# Side-chain requirements of a minibinder against a DMP19-family protein

The surface that the binder covers is almost entirely helical. It combines a polar patch of glycine, asparagine and glutamine with exposed tyrosine, methionine and leucine side chains and several charged residues. It belongs to a Bacteroidota protein containing the C-terminal domain of the DNA mimic protein DMP19.

Target sequence: MEFLPIIEKDKFEGQSDKDWDFIYTILEPYQHAIDEVEDENVILDQLCDDQHTLLIYDALYGQVTNGGFLQLIHNGYGPFVFDPVFIEDLERWSLNATAELLKEANVIYLNHKDYLEEERDLREFSALCKHFKEFEPFDDLFYEMMEDEVSRFRKYIEDHIAEFAKIV

Starting minibinder, 72 residues: GSEEVIKRVKEFLAKVHLSDTDKVWEYKKLRDFVIDSYLEDPEDKKVKTMLTPMTTGGLREAIESLRKFLGV

Predicted complex (target, then binder):
């Protein structure tokens, strides 16, 4: 069985012109469906490649803008965002600057993977953030380019809308 | 204490639109302050409640959770 949410056309009315208002309207039924199941793989196994890219990018953006790449890795997203398949998909979606950033940050991730992925409570994680500074340039670059990259992300979704939702 | 933390979080939430990219820098400073406040007093349940979305979820989800918790 394949997952494809139905979204009423009027859900897009009254929004600001900001890209994330559109993107979250698309994402909401995915997040709702995942929250309704005990095993998220029930939903994830029904998704096509582009739907996976949608969800992984949302995690990348949300984690980096919240607590940087260190938080992203701490919360277990490293294997997904640094996966070469995801990075290639970003290039296919014309997010080339993000793809290049991830390739360079991946060098740091792979060199320190076991250390960075150790289980840490908040005190230990806070201590890590105070002394492990190698991702800060990548966090800063992500913030500098994110408006332009998010607009490219939105454009792909709009141009391929039938892969992400049935608009009624 | 938690009163100061709540005040600063409310002040930030009053200024933020989630699509404002320049607010990420301000949010990071706030997040560091909340973390430090928790580490000084881990038994403060209100600070802990605010910190959970700031360290586990995405930024938009964190902002939405904070607004709901604080009634703003």
């Amino acid at each position: 069985m394949e997952f494809l949410p139905i979204i009423e056309k009027d859900k897009f009315e009254g929004q600001s012109d900001k890209d994330w208002d559109f993107i979250y309207t698309i994402l909401e039924p995915y997040q709702h469906a995942i929250d309704e199941v005990e095993d998220e793989n029930v939903i994830l196994d029904q998704l096509c490649d582009d739907q996976h890219t949608l969800l992984i990018y949302d995690a990348l953006y949300g984690q980096v803008t919240n607590g940087g790449f260190l938080q992203l890795i701490h919360n277990g997203y490293g294997p997904f965002v640094f996966d070469p398949v995801f990075i290639e998909d970003l290039e296919r979606w014309s997010l080339n600057a993000t793809a290049e950033l991830l390739k360079e940050a991946n060098v740091i991730y792979l060199n320190h993977k076991d250390y960075l992925e150790e289980e840490r409570d908040l005190r230990e994680f806070s201590a890590l953030c105070k002394h492990f500074k190698e991702f800060e340039p990548f966090d800063d670059l992500f913030y500098e380019m994110m408006e332009d990259e998010v607009s490219r992300f939105r454009k792909y979704i709009e141009d391929h809308i039938a892969e992400f939702a049935k608009i009624v | 204490g938690s009163e100061e933390v709540i005040k600063r979080v409310k002040e930030f939430l009053a200024k933020v639109h989630l699509s404002d990219t320049d607010k990420v820098w301000e949010y990071k400073k706030l997040r560091d302050f909340v973390i430090d406040s928790y580490l000084e007093d881990p038994e403060d349940k209100k600070v802990k409640t605010m910190l959970t979305p700031m360290t586990t979820g995405g930024l938009r989800e964190a902002i939405e959770s904070l607004r709901k918790f604080l009634g703003v």

Each design makes one swap in the template, the best binder up to that point. All structures and outcomes are computed from predicted models of the interface, and none is measured.

## 1. Y to F at position 38

Swapping Y to F at position 38 is predicted to impair binding severely. In the binder's second helix, Y38 rests against target L122. Phenylalanine lacks only the hydroxyl, yet the binder can no longer be placed reliably, which that contact does not explain.

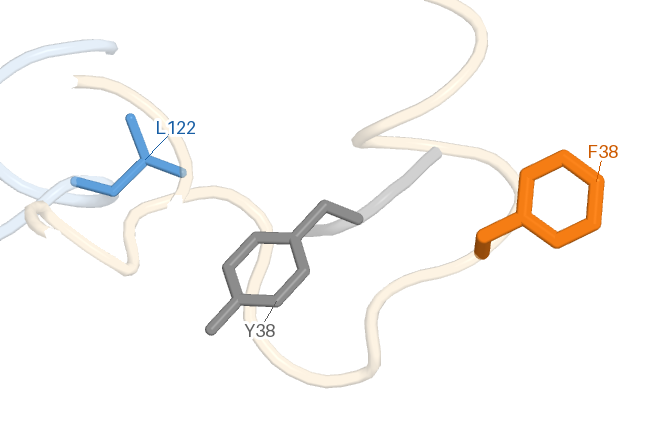
Y to F at position 38, overlaid on the template's pose, with the old side chain gray, the new one orange and target L122 blue. These views use one predicted model apiece and draw its polar contacts as dashes; only those that persist from model to model count as bonds in the text.

## 2. L to F at position 39

L to F at position 39 gives a far poorer predicted binder. The leucine lies against target R123. A rigid ring may fit there less easily, although the variant has no dependable pose to confirm this.

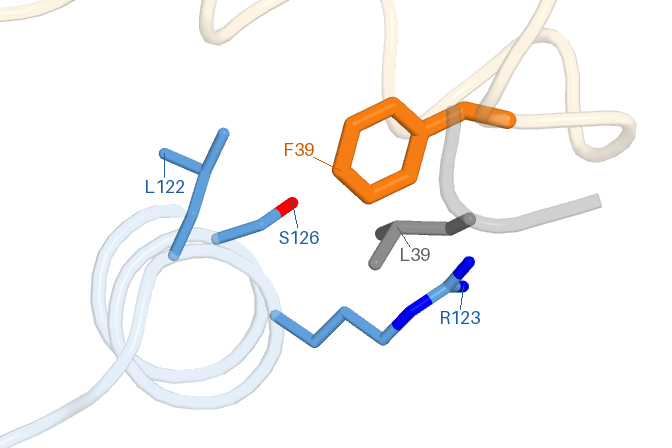
L to F at position 39, with target L122, R123 and S126.

## 3. G to H at position 58

With G to H at position 58, predicted binding is greatly impaired. This loop glycine grazes target G62, Q63 and N66, and its neighbours hydrogen-bond to them through the backbone. Histidine leaves the docking uncertain, perhaps because so close an approach allows little room for a side chain.

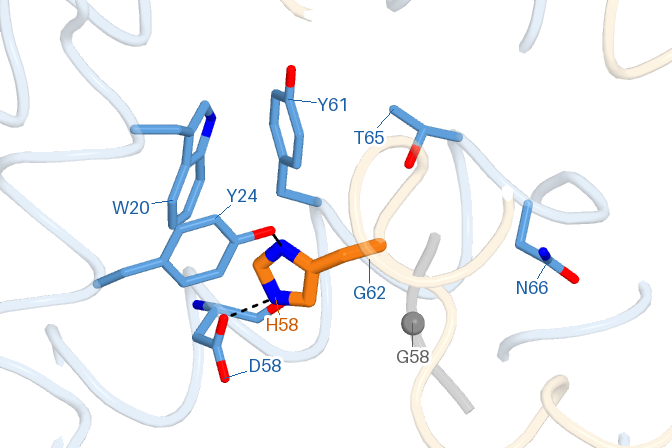
G to H at position 58, with target residues including Y61, G62, T65 and N66.

## 4. F to Y at position 33

F to Y at position 33 makes a much poorer predicted binder. Neither ring touches the target consistently, but the pose shifts: binder R31 leaves target G67, and binder P53 and M54 lose their backbone hydrogen bonds to target N66. The hydroxyl presumably acts indirectly, through the binder's own packing.

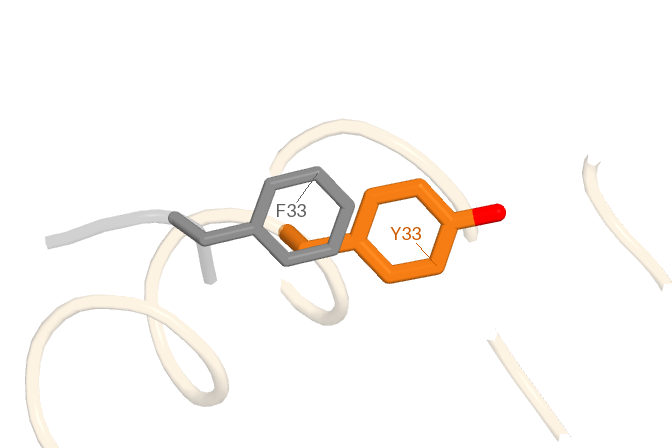
F to Y at position 33, with the old binder overlaid on the new pose and no target residue near enough to draw.

## 5. T to Y at position 21

Changing T to Y at position 21 is predicted to impair binding. Threonine, early in helix 2, only brushes target M146 and E147, whereas tyrosine lies against both and reaches target Y143 and E144. The wider contact does not account for the decline, though covering acidic groups may carry a desolvation cost.

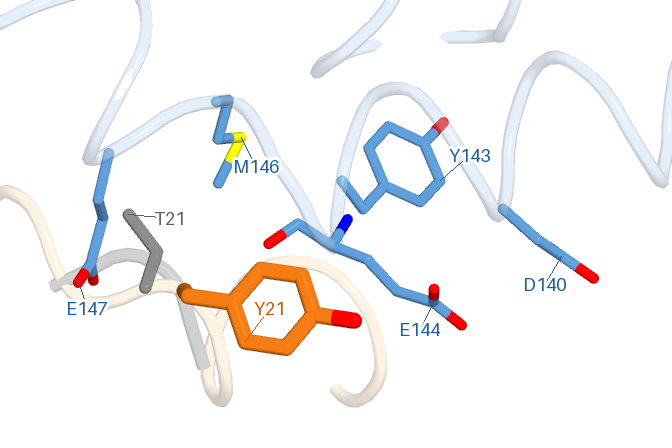
T to Y at position 21, with target D140, Y143, E144, M146 and E147.

## 6. S to Y at position 19

Predicted binding suffers badly from S to Y at position 19. The small loop serine sits against target K18. Tyrosine yields no trustworthy arrangement of the complex, possibly because it is too bulky for this spot.

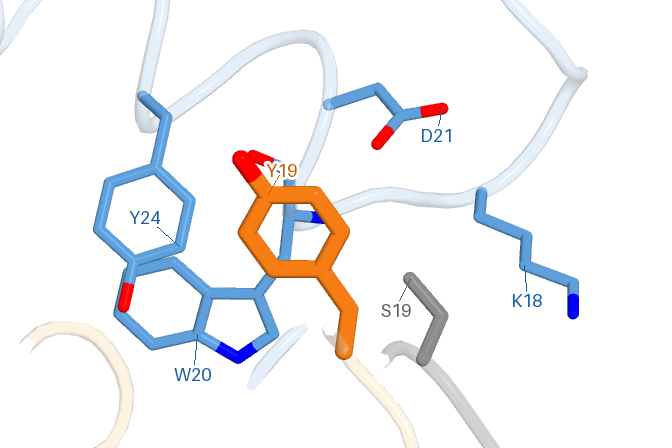
S to Y at position 19, overlaid on the template's pose, with target K18, W20, D21 and Y24.

## 7. Y to M at position 38

The design with Y to M at position 38 is a far poorer predicted binder. A flexible, nonpolar methionine could in principle replace the ring against target L122, but no reliable pose emerges. Hydrophobic character alone appears insufficient here.

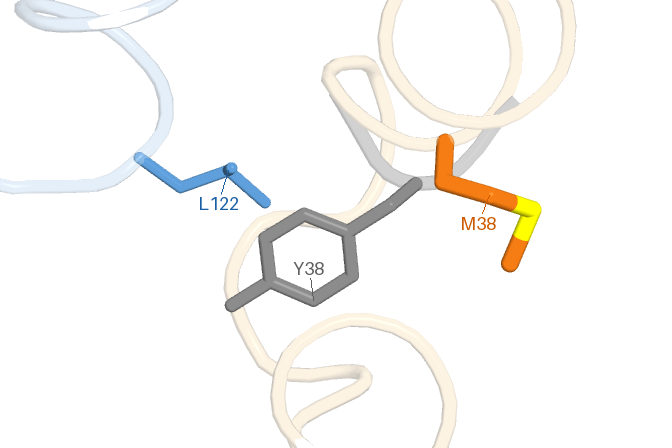
Y to M at position 38, with target L122.

## 8. D to N at position 36

D to N at position 36 is predicted to impair binding sharply. The aspartate, in helix 2, forms a salt bridge with target K130. Asparagine is similar in size but neutral, and the binder's placement becomes doubtful, suggesting that the charge matters.

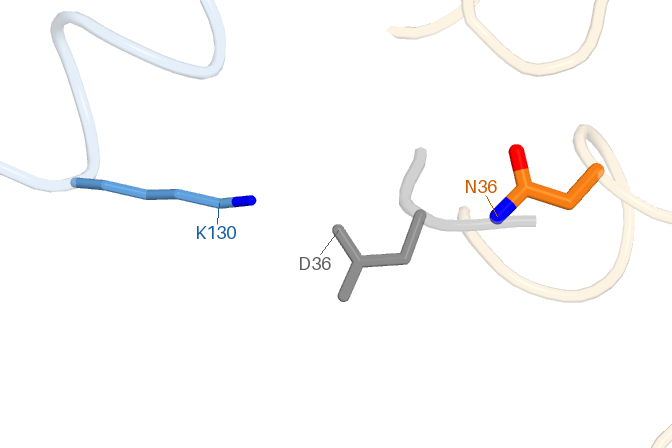
D to N at position 36, overlaid on the template's pose, with target K130.

## 9. Y to G at position 38

Y to G at position 38 leaves predicted binding about the same, and the template is retained. Binder positions 38 and 51 both lose contact with target L122, and binder M54 loses its backbone bond to target N66. However, binder L39 now meets target L122 and makes a backbone hydrogen bond to target R123, which may compensate. The tyrosine thus seems dispensable, and why phenylalanine and methionine fare so much worse remains unexplained.

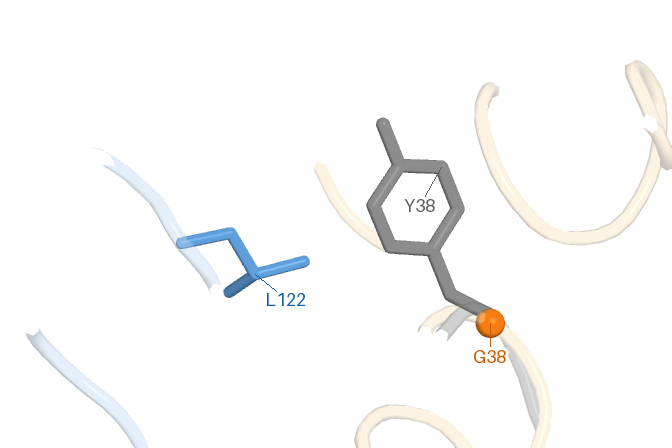
Y to G at position 38, with target L122.

## 10. L to R at position 51

A much poorer predicted binder results from L to R at position 51. This leucine in helix 3 makes a nonpolar contact with target L122. Arginine gives no settled pose, plausibly because a long, charged side chain is hard to accommodate there.

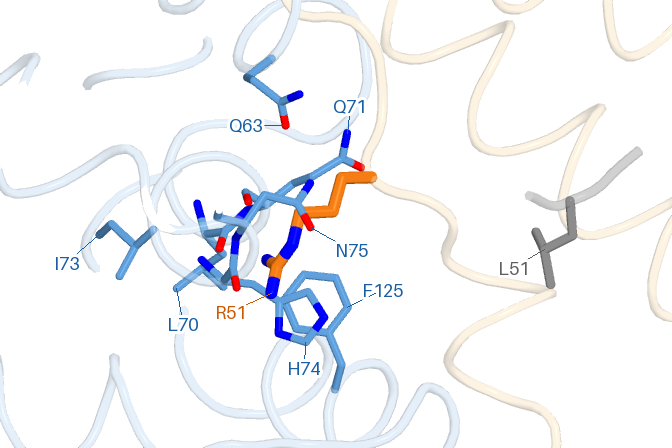
L to R at position 51, overlaid on the template's pose, with target residues including Q71, H74, N75 and F125.

## 11. R to A at position 60

Predicted binding is essentially unchanged by R to A at position 60, and the swap is not kept. Arginine, in helix 4, pairs with target D21 and leans on target Y24. Alanine keeps only the latter contact, so the salt bridge seems to contribute little overall.

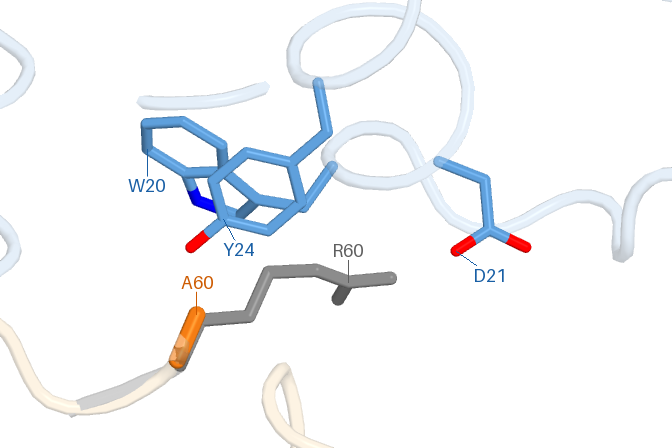
R to A at position 60, with target W20, D21 and Y24.

## 12. E to Y at position 61

Swapping E to Y at position 61 is predicted to impair binding heavily. The glutamate, in helix 4, lies near the like charge of target D58. Tyrosine removes that apparent repulsion, yet the complex cannot be modelled with confidence. The contacts offer no explanation.

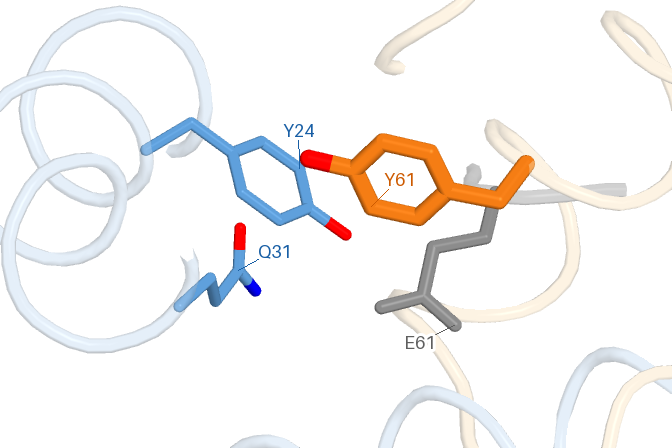
E to Y at position 61, overlaid on the template's pose, with target Y24 and Q31.

## 13. K to P at position 28

K to P at position 28 produces a far poorer predicted binder. Both residues touch target Y143, but only lysine hydrogen-bonds to it. Binder V24 also parts from that tyrosine, and binder P53 loses its backbone bond to target N66, which binder R31 now contacts. Lacking an amide hydrogen, proline probably distorts helix 2.

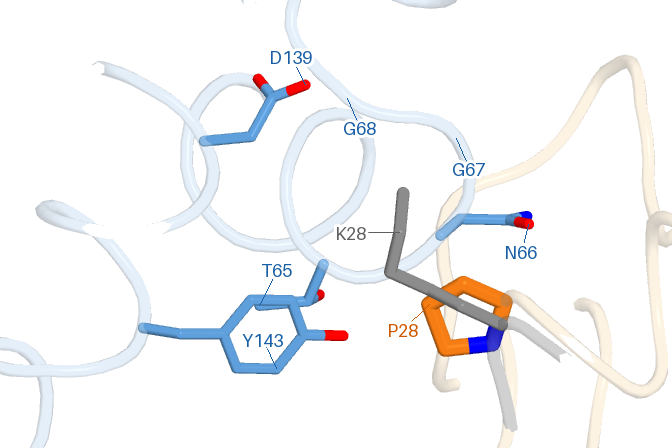
K to P at position 28, with target residues including T65, N66, D139 and Y143.

## 14. V to N at position 24

With V to N at position 24, binding is predicted to be severely impaired. Valine nestles among target T65, Y143 and M146. Asparagine leaves the pose unresolved, consistent with a polar amide being ill suited to this largely nonpolar patch.

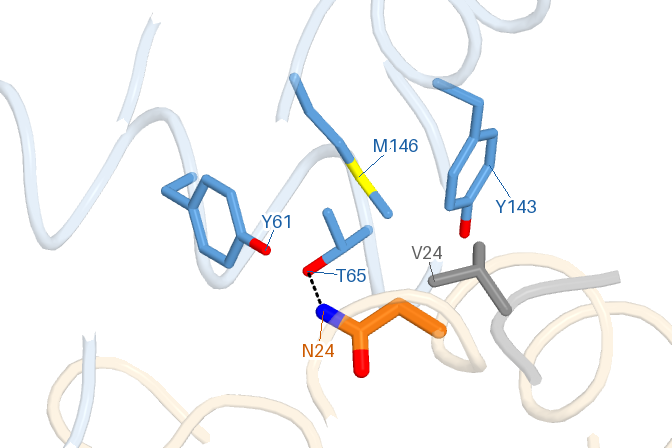
V to N at position 24, with target Y61, T65, Y143 and M146.

## 15. D to P at position 36

D to P at position 36 gives a much poorer predicted binder, with no credible docking. Like asparagine, proline removes the charge that pairs with target K130, and it may also disrupt the helix.

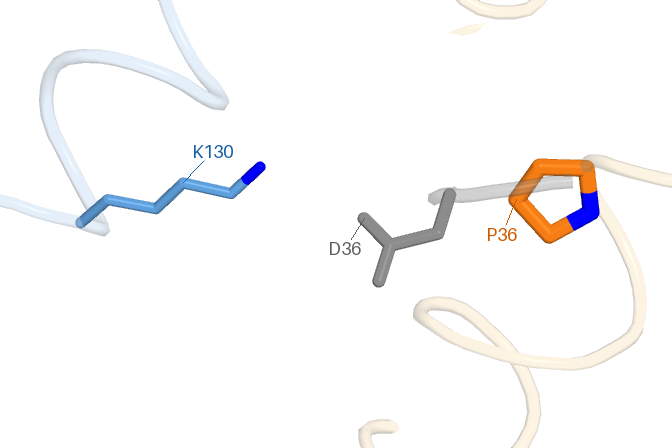
D to P at position 36, overlaid on the template's pose, with target K130.

## 16. P to F at position 53

P to F at position 53 is predicted to improve binding, and this design becomes the template. Proline, in helix 3, makes a backbone hydrogen bond to target N66, which phenylalanine scarcely reaches. Elsewhere, binder K28 gains a salt bridge with target D140 and binder I35 settles against target S126 and C129, while binder L39 leaves target R123. The benefit therefore looks indirect, perhaps arising because replacing proline lets the helices adjust.

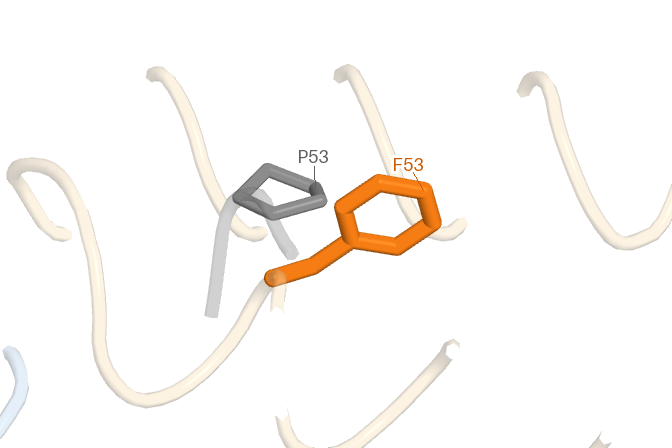
P to F at position 53, with no target residue near enough to draw.

## 17. R to H at position 31

R to H at position 31 makes little difference to predicted binding, so the template keeps arginine. Histidine preserves both the contact with target G67 and the hydrogen bond to target Q71. That glutamine gains a backbone bond from binder M54 and a contact with binder T55, but loses its bond from binder G57. Either polar side chain apparently serves.

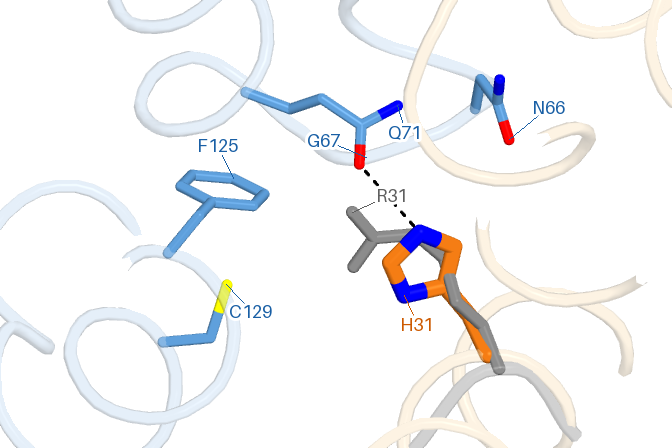
R to H at position 31, with target N66, G67, Q71, F125 and C129.

## 18. W to F at position 25

W to F at position 25 yields a better predicted binder and is carried forward. Tryptophan lies against target D140 and Y143, and phenylalanine keeps both while adding target E144. Binder T21 gains a hydrogen bond to the backbone of target Y143, and binder D20 meets target E147 despite their like charges. The smaller ring may let the start of helix 2 sit closer.

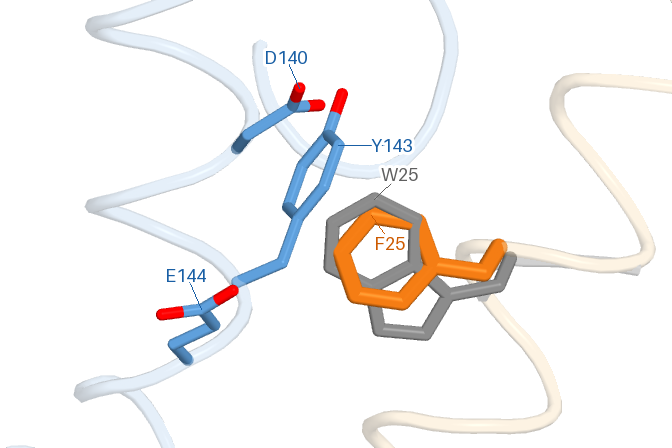
W to F at position 25, with target D140, Y143 and E144.

## What the target asks of a binder

The best design is design 18, which combines P to F at position 53 with W to F at position 25. It is a far better predicted binder than the starting sequence, and its interface is modelled with confidence.

Final sequence: GSEEVIKRVKEFLAKVHLSDTDKVFEYKKLRDFVIDSYLEDPEDKKVKTMLTFMTTGGLREAIESLRKFLGV

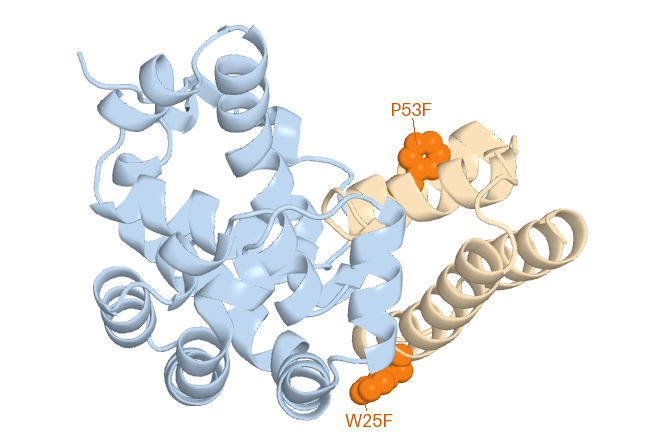
The final complex, with the target pale blue, the binder pale orange and the side chains that differ from the start as orange spheres.

The predictions favor an interface carried by helix 2 and binder residues 55 to 59. Around target Y143, they favor a compact nonpolar valine at binder position 24, phenylalanine over tryptophan at 25, and lysine at 28 within reach of target D140. Further along, binder Y27 hydrogen-bonds to target N66, position 31 accepts arginine or histidine opposite target Q71, and position 36 does best with a negative charge facing target K130. Aliphatic residues at binder positions 35, 39 and 51 cover the target helix running from L122 to K130.

Binder residues 55 to 59 make backbone hydrogen bonds to target G62, Q63, N66, Q71 and N75. In and near this stretch, the predictions prefer glycine to histidine at 58 and phenylalanine to proline at 53. They tolerate glycine at 38 and alanine at 60, but disfavor proline at 28 or 36, asparagine at 24 or 36, arginine at 51, phenylalanine at 38 or 39, methionine at 38, and tyrosine at 19, 21, 33 or 61.